Q: The target is ligand-binding protein SH3 from the Burkholderia cepacia complex, possibly a single domain of it: MNYVVTKPHRSEYPNPIRLNKGDPFVIGEKDQGPEGWDNWFFCTAPGQAGGWVPLQVIERLADGTGRALEDYTARELDVDAGETLIGFRILNGWVWCERLSCDDAGWVPLRNLEADGE

The starting antibody Fv, numbered sequentially along each chain, is: VH: EVQLVESGGGLVQPGGSLRLSCAASGFTSSSKIDNWVRQAPGKGLEWVSYISYSSSTIYYADSVKGRFTISRDNAKNSLYLQMNSLRAEDTAVYYCAREGLFVVGTYFSRSLLYWGQGTLVTVSS VL: DIVMTQSPLSLPVTPGEPASISCRSSQSYSLLGGARIYDWYLQKPGQSPQLLIYLISNNFSGVPDRFSGSGSGTDFTLKISRVEAEDVGVYYCMQSRFTYTFGQGTRLEIK

A model of the two together, with the target as the first chain:
């Protein structure tokens, strides 16, 4: 999906959590995010600062810990108003976007984007 | 039903120019015709160019970059391809196509859903 | 640049028998959405291409259940459980990260 950035976004987490499929982590508090899309959990993994992980990536194990269902990163994309992006996936109010003409990618809040076309 | 119709194909000498047009017809007006794809005789499909609805995002295949210009007129529901400095390897049937948006769970598709019947461009001495 | 490689390029099949077409991408995409940006298209004789399968494994509307798509990483497969005469044509895989890249095509014929 093609997007135009309507409001700038800046990353708040310089060391975003990175998980490979099958990686263990501790599941922490649930985010009190926007209506209908508040299924983010603050998780901690061995050797990493914590980060927000979407419910769709979390397998809750019997002992209450988590296991990654897929590869994931909490990396956000710094964007300015008027930039064009290609969105590949939407999770809980955030869109995984890539910048045109380069290999820069990350999460951008959906509310900072407008679909280009309709 | 949406129907896409290409026009402007023909015979041209190497180094010549042609302008292709694509118009959507049907009761559902669609100005989202956004891609050109070509097929050389007896060969496979080759994507040529993309333009976004606002015209702010434009891509070209490396084989046509600098020679072809995609444009659109949203008021006329029309897509254009200006082809300059034509070469024999540009000989093909040219299709216009419209992206379809499909959402499966949390994933977006960028699929080429509607295709025209094509217009033939022949580049020959 | 990304290259999509299909195998086989020619596929003669007896009606009622299964068929399988492989597609390989020269590059693996990032996980979070790019890994699923693969389609299959069918071009029947004398016709324009038509969408068959999107996002690896989702049949487009009106596509029979005998068609199925699967894959992960760089390897993708289209299967036809029982080939019918109407399945004749050229099958293309395609990737859609930033631009579109088609495979070379696989010509399916009845023998």
């Amino acid at each position: 999906m093609n997007y135009v950035v309507t409001k700038p976004h800046r990353s708040e987490y310089p060391n975003p959590i990175r998980l490979n499929k099958g990686d263990p982590f501790v599941i922490g508090e649930k985010d009190q995010g926007p209506e209908g899309w508040d299924n983010w959990f603050f998780c901690t993994a061995p050797g990493q600062a914590g980060g927000w992980v979407p419910l769709q990536v979390i397998e809750r194990l019997a002992d209450g810990t988590g296991r990654a269902l897929e590869d994931y990163t909490a990396r956000e994309l710094d964007v300015d108003a008027g930039e064009t992006l290609i969105g590949f996936r939407i999770l809980n109010g955030w869109v995984w976007c890539e910048r045109l003409s380069c290999d820069d990618a990350g999460w951008v809040p959906l509310r900072n984007l407008e679909a280009d076309g309709e | 039903e949406v129907q896409l119709v290409e026009s402007g194909g023909g015979l041209v000498q190497p180094g010549g120019s042609l302008r292709l047009s694509c118009a959507a017809s049907g009761f559902t007006s669609s100005s989202k015709i956004d891609n050109w794809v070509r097929q050389a005789p007896g060969k496979g499909l080759e994507w040529v160019s993309y333009i976004s609805y606002s015209s702010s995002t434009i891509y070209y295949a490396d084989s046509v970059k600098g020679r072809f210009t995609i444009s659109r007129d949203n008021a006329k529901n029309s897509l254009y391809l200006q082809m300059n400095s034509l070469r024999a390897e540009d000989t093909a049937v040219y299709y216009c196509a419209r992206e379809g948006l499909f959402v499966v769970g949390t994933y977006f598709s960028r699929s080429l859903l509607y295709w025209g019947q094509g217009t033939l461009v022949t580049v020959s001495s | 640049d990304i290259v999509m490689t299909q195998s086989p390029l020619s596929l003669p099949v007896t009606p009622g028998e299964p068929a399988s077409i492989s597609c390989r991408s020269s590059q693996s995409y990032s996980l979070l959405g790019g890994a699923r940006i693969y389609d299959w298209y069918l071009q029947k004789p004398g016709q324009s291409p038509q969408l068959l399968i999107y996002l690896i494994s989702n049949n487009f509307s009106g596509v029979p259940d005998r068609f199925s798509g699967s894959g992960s990483g760089t390897d993708f497969t289209l299967k036809i459980s029982r080939v019918e005469a109407e399945d004749v044509g050229v099958y293309y895989c395609m990737q859609s990260r930033f631009t579109y890249t088609f495979g070379q095509g696989t010509r399916l014929e009845i023998k």

How does it sit on the target?

A: It has no reliable placement. Every structure and outcome here comes from computation, with nothing measured. Each mutant is compared with the reference, the best design so far.

Q: What happens with heavy Y107K/light S96N, in CDR-H3 and CDR-L3?

A: Neither original residue has a known partner. The pair is predicted to be deleterious, and the pose stays unresolved, so contacts offer no explanation.

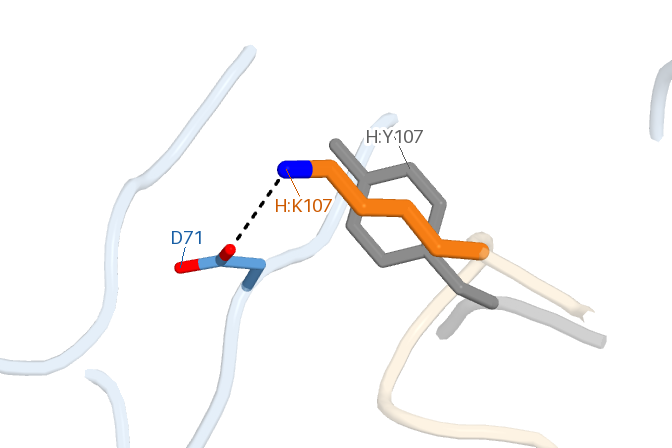
Heavy Y107K is shown with target D71, the old binder overlaid on the new pose, with the old side chain gray, the new orange and target residues blue. Each close-up shows one of several predicted models, with close polar atoms joined by dashes; a bond that most other predictions lack is treated as absent in the text.

Q: And heavy R110D/light L32Y, in CDR-H3 and CDR-L1?

A: Their starting contacts are also unknown. Predicted binding is weaker. This mutant reverses a charge and adds a ring without finding a dependable pose.

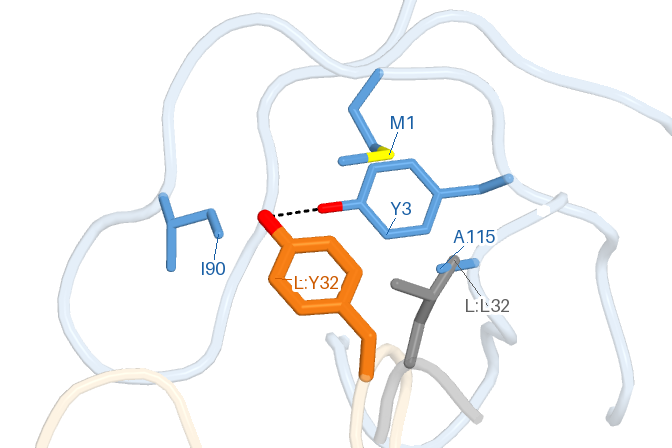
Light L32Y is shown with target M1, Y3, I90 and A115, the old binder overlaid on the new pose.

Q: What about heavy Y53N/R98Y, in CDR-H2 and CDR-H3?

A: Neither position has established contacts. The substitutions are predicted to be deleterious, and placement remains uncertain.

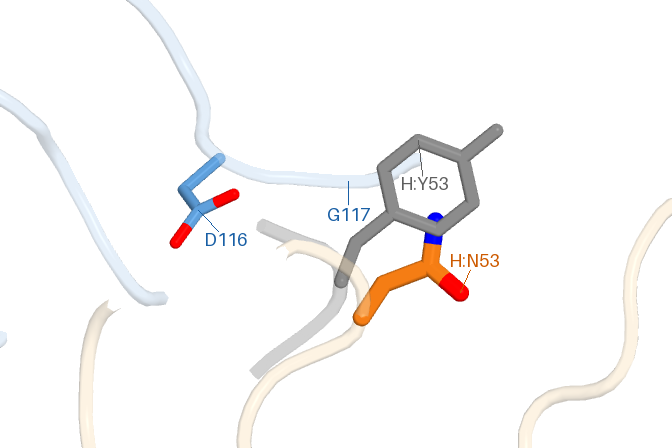
Heavy Y53N is shown with target D116 and G117.

Q: How does heavy S52Y/light F98Y fare, in CDR-H2 and CDR-L3?

A: The old partners are again undefined. With the tyrosines, predicted binding is weaker, and no trustworthy pose shows why.

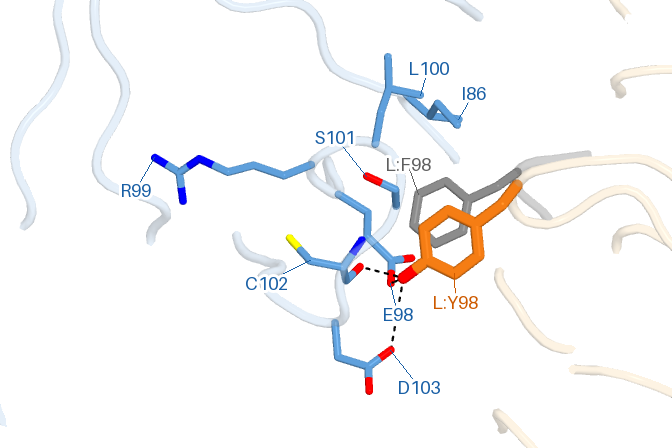
Light F98Y is shown with target I86 and E98 through D103.

Q: And light I37D, in CDR-L1?

A: The isoleucine has no assignable contacts. Replacing it with an acid is predicted to be deleterious. The Fv remains unplaced, and the start is still the reference.

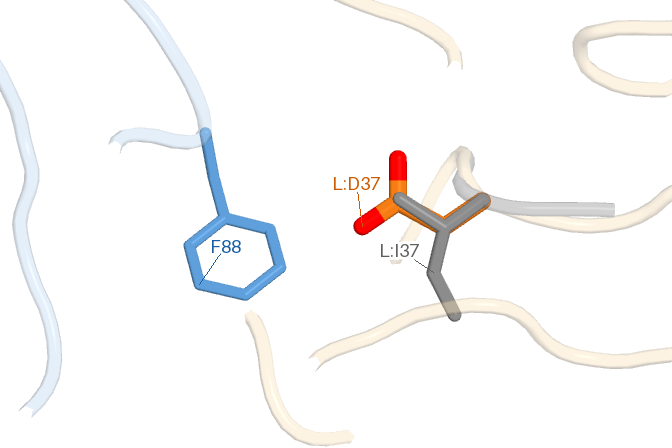
Light I37D is shown with target F88.

Q: What does heavy Y53G/F108L do, in CDR-H2 and CDR-H3?

A: Neither ring has a known partner. Predicted binding is much stronger, and this mutant becomes the reference. A pose emerges: the heavy G53 backbone hydrogen-bonds to target D116, while heavy L108 packs against target G87, F88 and I90 and pairs its backbone with F88. Shedding bulk may let the main chains approach, though neither substitution can be credited alone.

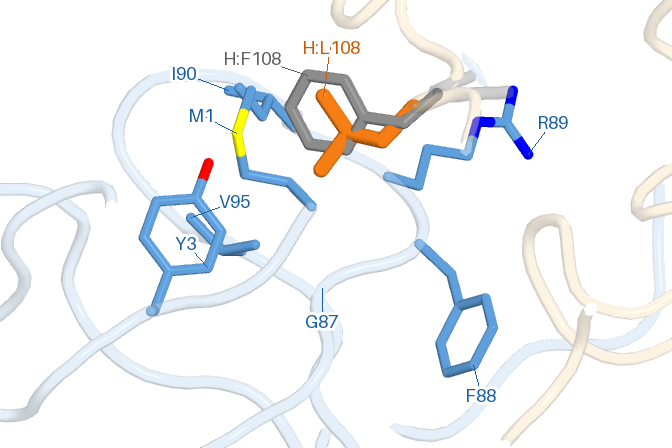
Heavy F108L is shown with target M1, Y3, G87 through I90, and V95.

Q: What about heavy L108Y/light L31K?

A: Heavy L108 makes those strand contacts, and light L31, in CDR-L1, lies against target D71, Y72, T73 and W96. The pair is predicted to be deleterious. Heavy Y108 keeps the backbone pairing and reaches target M1 and Y3, but light K31 only grazes target R18. Heavy S52 also loses target D116, and heavy I33 loses target G117. These losses may outweigh the gains.

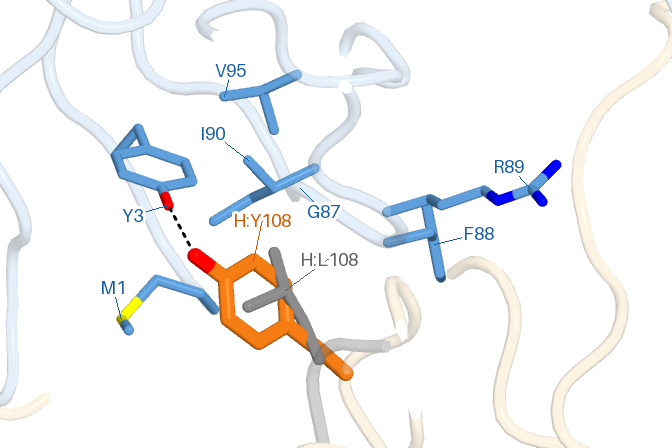
Heavy L108Y is shown with target M1, Y3, G87 through I90, and V95.

Q: And heavy G105D/light Y29K, in CDR-H3 and CDR-L1?

A: The glycine has no lasting contact, and the tyrosine hydrogen-bonds to target E98. Predicted binding is stronger, so both are carried forward. Heavy D105 just brushes target R89, and light K29 has no steady partner. Elsewhere, heavy S52 gains target N2 and heavy Y107 bonds to target E70, while light L31 loses target Y72 and W96. Favorable charge pairing is possible, but the contacts leave the cause unclear.

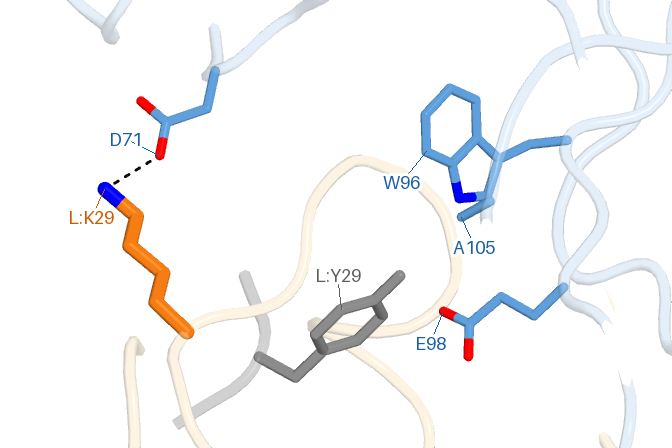
Light Y29K is shown with target D71, W96, E98 and A105.

Q: How does heavy Y50T/light S96W compare?

A: Heavy Y50, in CDR-H2, skims target N2 and I86, and light S96 skims target F88. This mutant is predicted to be deleterious. The tryptophan packs against F88, but the threonine has no stable contact, and heavy S52 stops packing against target N2 and D116. Loosening CDR-H2 may be the cost.

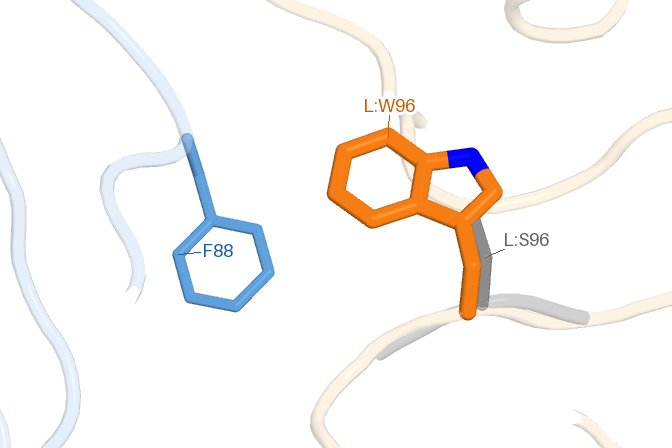
Light S96W is shown with target F88.

Q: What about heavy T106I, in CDR-H3?

A: The threonine hydrogen-bonds to target R89, pairs its backbone with target I90 and rests against target L91. Predicted binding is much weaker. Isoleucine keeps the backbone pairing and packs against all of them, but loses the R89 bond. The hydroxyl probably matters more than added hydrophobic surface.

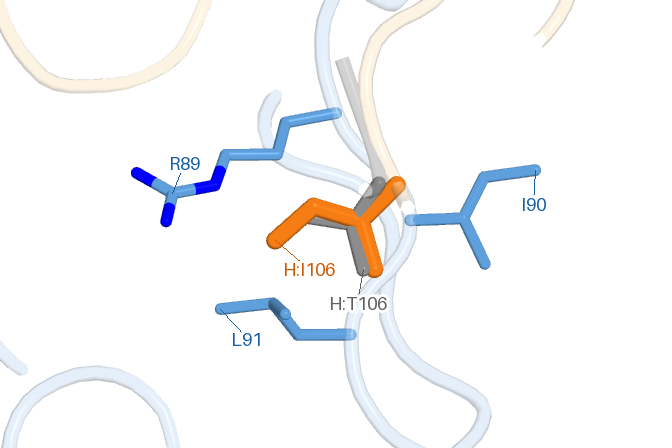
Heavy T106I is shown with target R89, I90 and L91.

Q: And heavy D105Y?

A: The aspartate is only lightly in touch with target R89. The substitution is predicted to be neutral, so the reference stands. Tyrosine packs against target Q56, while heavy Y107 loses its bond to target E70. The acid itself appears dispensable.

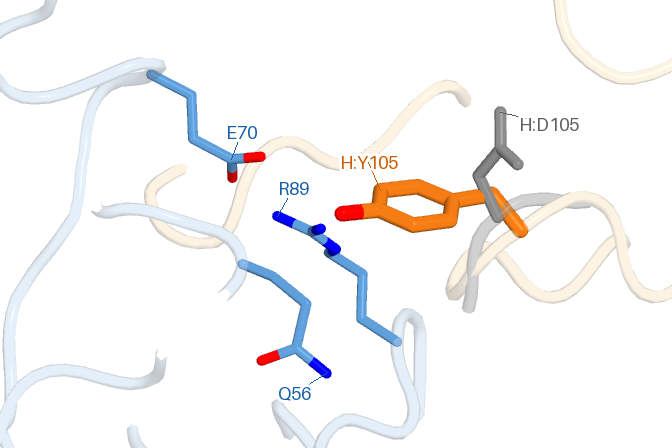
Heavy D105Y is shown with target Q56, E70 and R89.

Q: What does light L32G do?

A: The leucine lies against target Y72, W96 and W107. Predicted binding is about the same, and leucine stays. Glycine retains only a faint contact with W96, and heavy Y107 loses target E70. A new hydrogen bond from light S30 to target E98 may compensate.

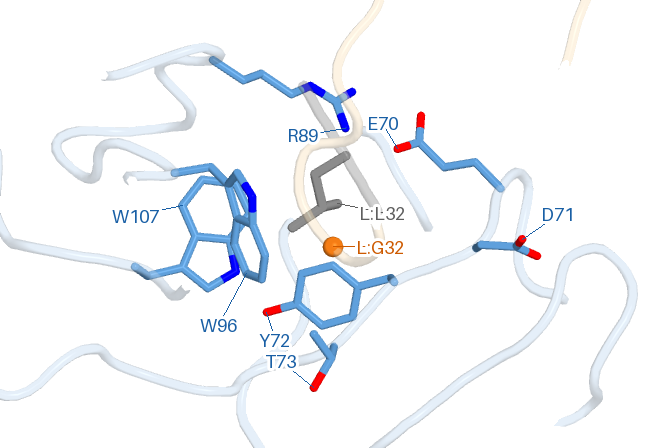
Light L32G is shown with target E70 through T73, R89, W96 and W107.

Q: How about heavy Y59N, in CDR-H2?

A: The tyrosine packs against target L100. The substitution is predicted to be beneficial and joins the reference. Asparagine only grazes L100, and heavy R110 gains a hydrogen bond to target N2 as heavy Y107 loses target E70. The smaller side chain may let the heavy chain settle differently.

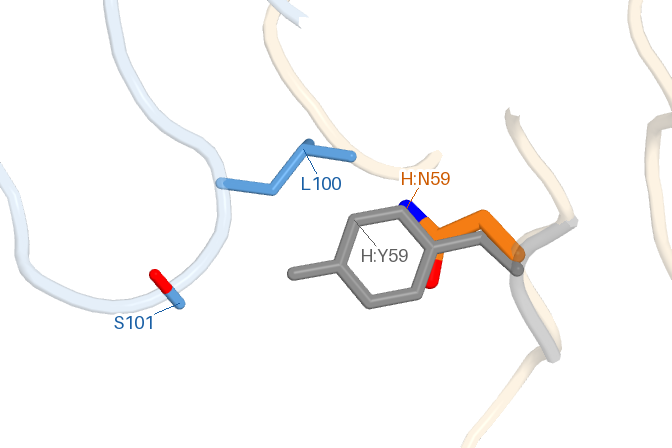
Heavy Y59N is shown with target L100 and S101.

Q: And light G34S/F98K, in CDR-L1 and CDR-L3?

A: The glycine brushes target F88, and the phenylalanine rests against target E98 and L100. Predicted binding is stronger, and both are kept. Light S34 packs against F88 and hydrogen-bonds to target E98. Light K98 retains the old packing, bonds to the backbone of target R99 and C102, and forms a salt bridge with target D103. Both plausibly suit this acidic patch, but their shares cannot be separated.

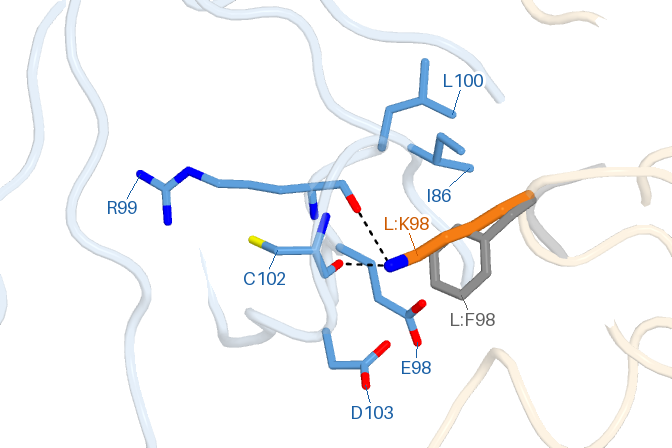
Light F98K is shown with target I86, E98, R99, L100, C102 and D103.

Q: What about light G33N, in CDR-L1?

A: The glycine makes glancing contact with target F88, R89 and W96. The change is predicted to be beneficial and is retained. Asparagine hydrogen-bonds to R89 and packs against it and target W96 and W107, probably filling space that glycine leaves empty while supplying a polar partner.

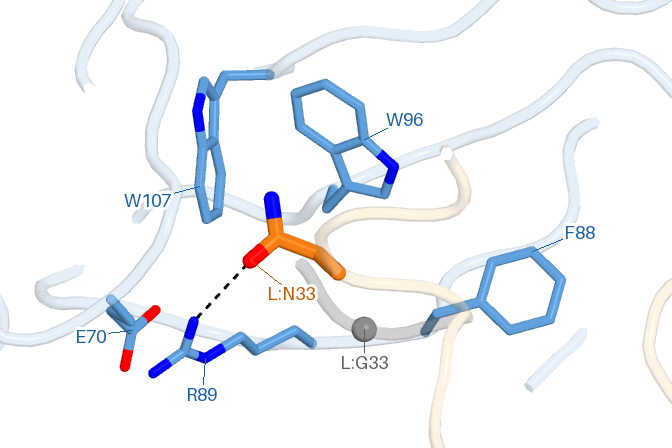
Light G33N is shown with target E70, F88, R89, W96 and W107.

Q: Which design is best overall?

A: The one with heavy Y53G/Y59N/G105D/F108L and light Y29K/G33N/G34S/F98K. Its predicted binding is much stronger than the start's, and its modelled interface is confident: VH: EVQLVESGGGLVQPGGSLRLSCAASGFTSSSKIDNWVRQAPGKGLEWVSYISGSSSTINYADSVKGRFTISRDNAKNSLYLQMNSLRAEDTAVYYCAREGLFVVDTYLSRSLLYWGQGTLVTVSS VL: DIVMTQSPLSLPVTPGEPASISCRSSQSKSLLNSARIYDWYLQKPGQSPQLLIYLISNNFSGVPDRFSGSGSGTDFTLKISRVEAEDVGVYYCMQSRKTYTFGQGTRLEIK

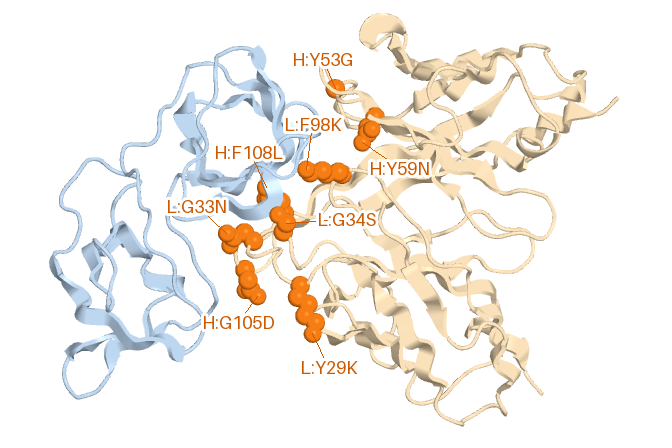
The final complex shows the target pale blue, the binder pale orange and side chains that differ from the start as orange spheres.

Q: What does this target want from a binder?

A: The predictions favor backbone pairing between heavy T106 and L108 and the target strand at I90 and F88. Leucine at heavy 108 and isoleucine at light 37 supply hydrophobic packing against F88. Target R89 favors hydrogen-bonding partners: heavy T106, heavy Y107 and light N33, which also packs against target W96 and W107.

Acidic target E98 and D103 suit basic light R97 and K98, with light S34 also bonding to E98. Target D116 suits the small heavy S52, G53 and S54, while target N2 takes a hydrogen bond from heavy R110. Asparagine is preferred to tyrosine at heavy 59.

The clearest thing to avoid is trading the heavy T106 hydroxyl for hydrophobic bulk. The predictions also disfavor mutants that loosen heavy S52 from target D116, even when a new aromatic ring adds packing elsewhere, though that evidence comes from paired substitutions.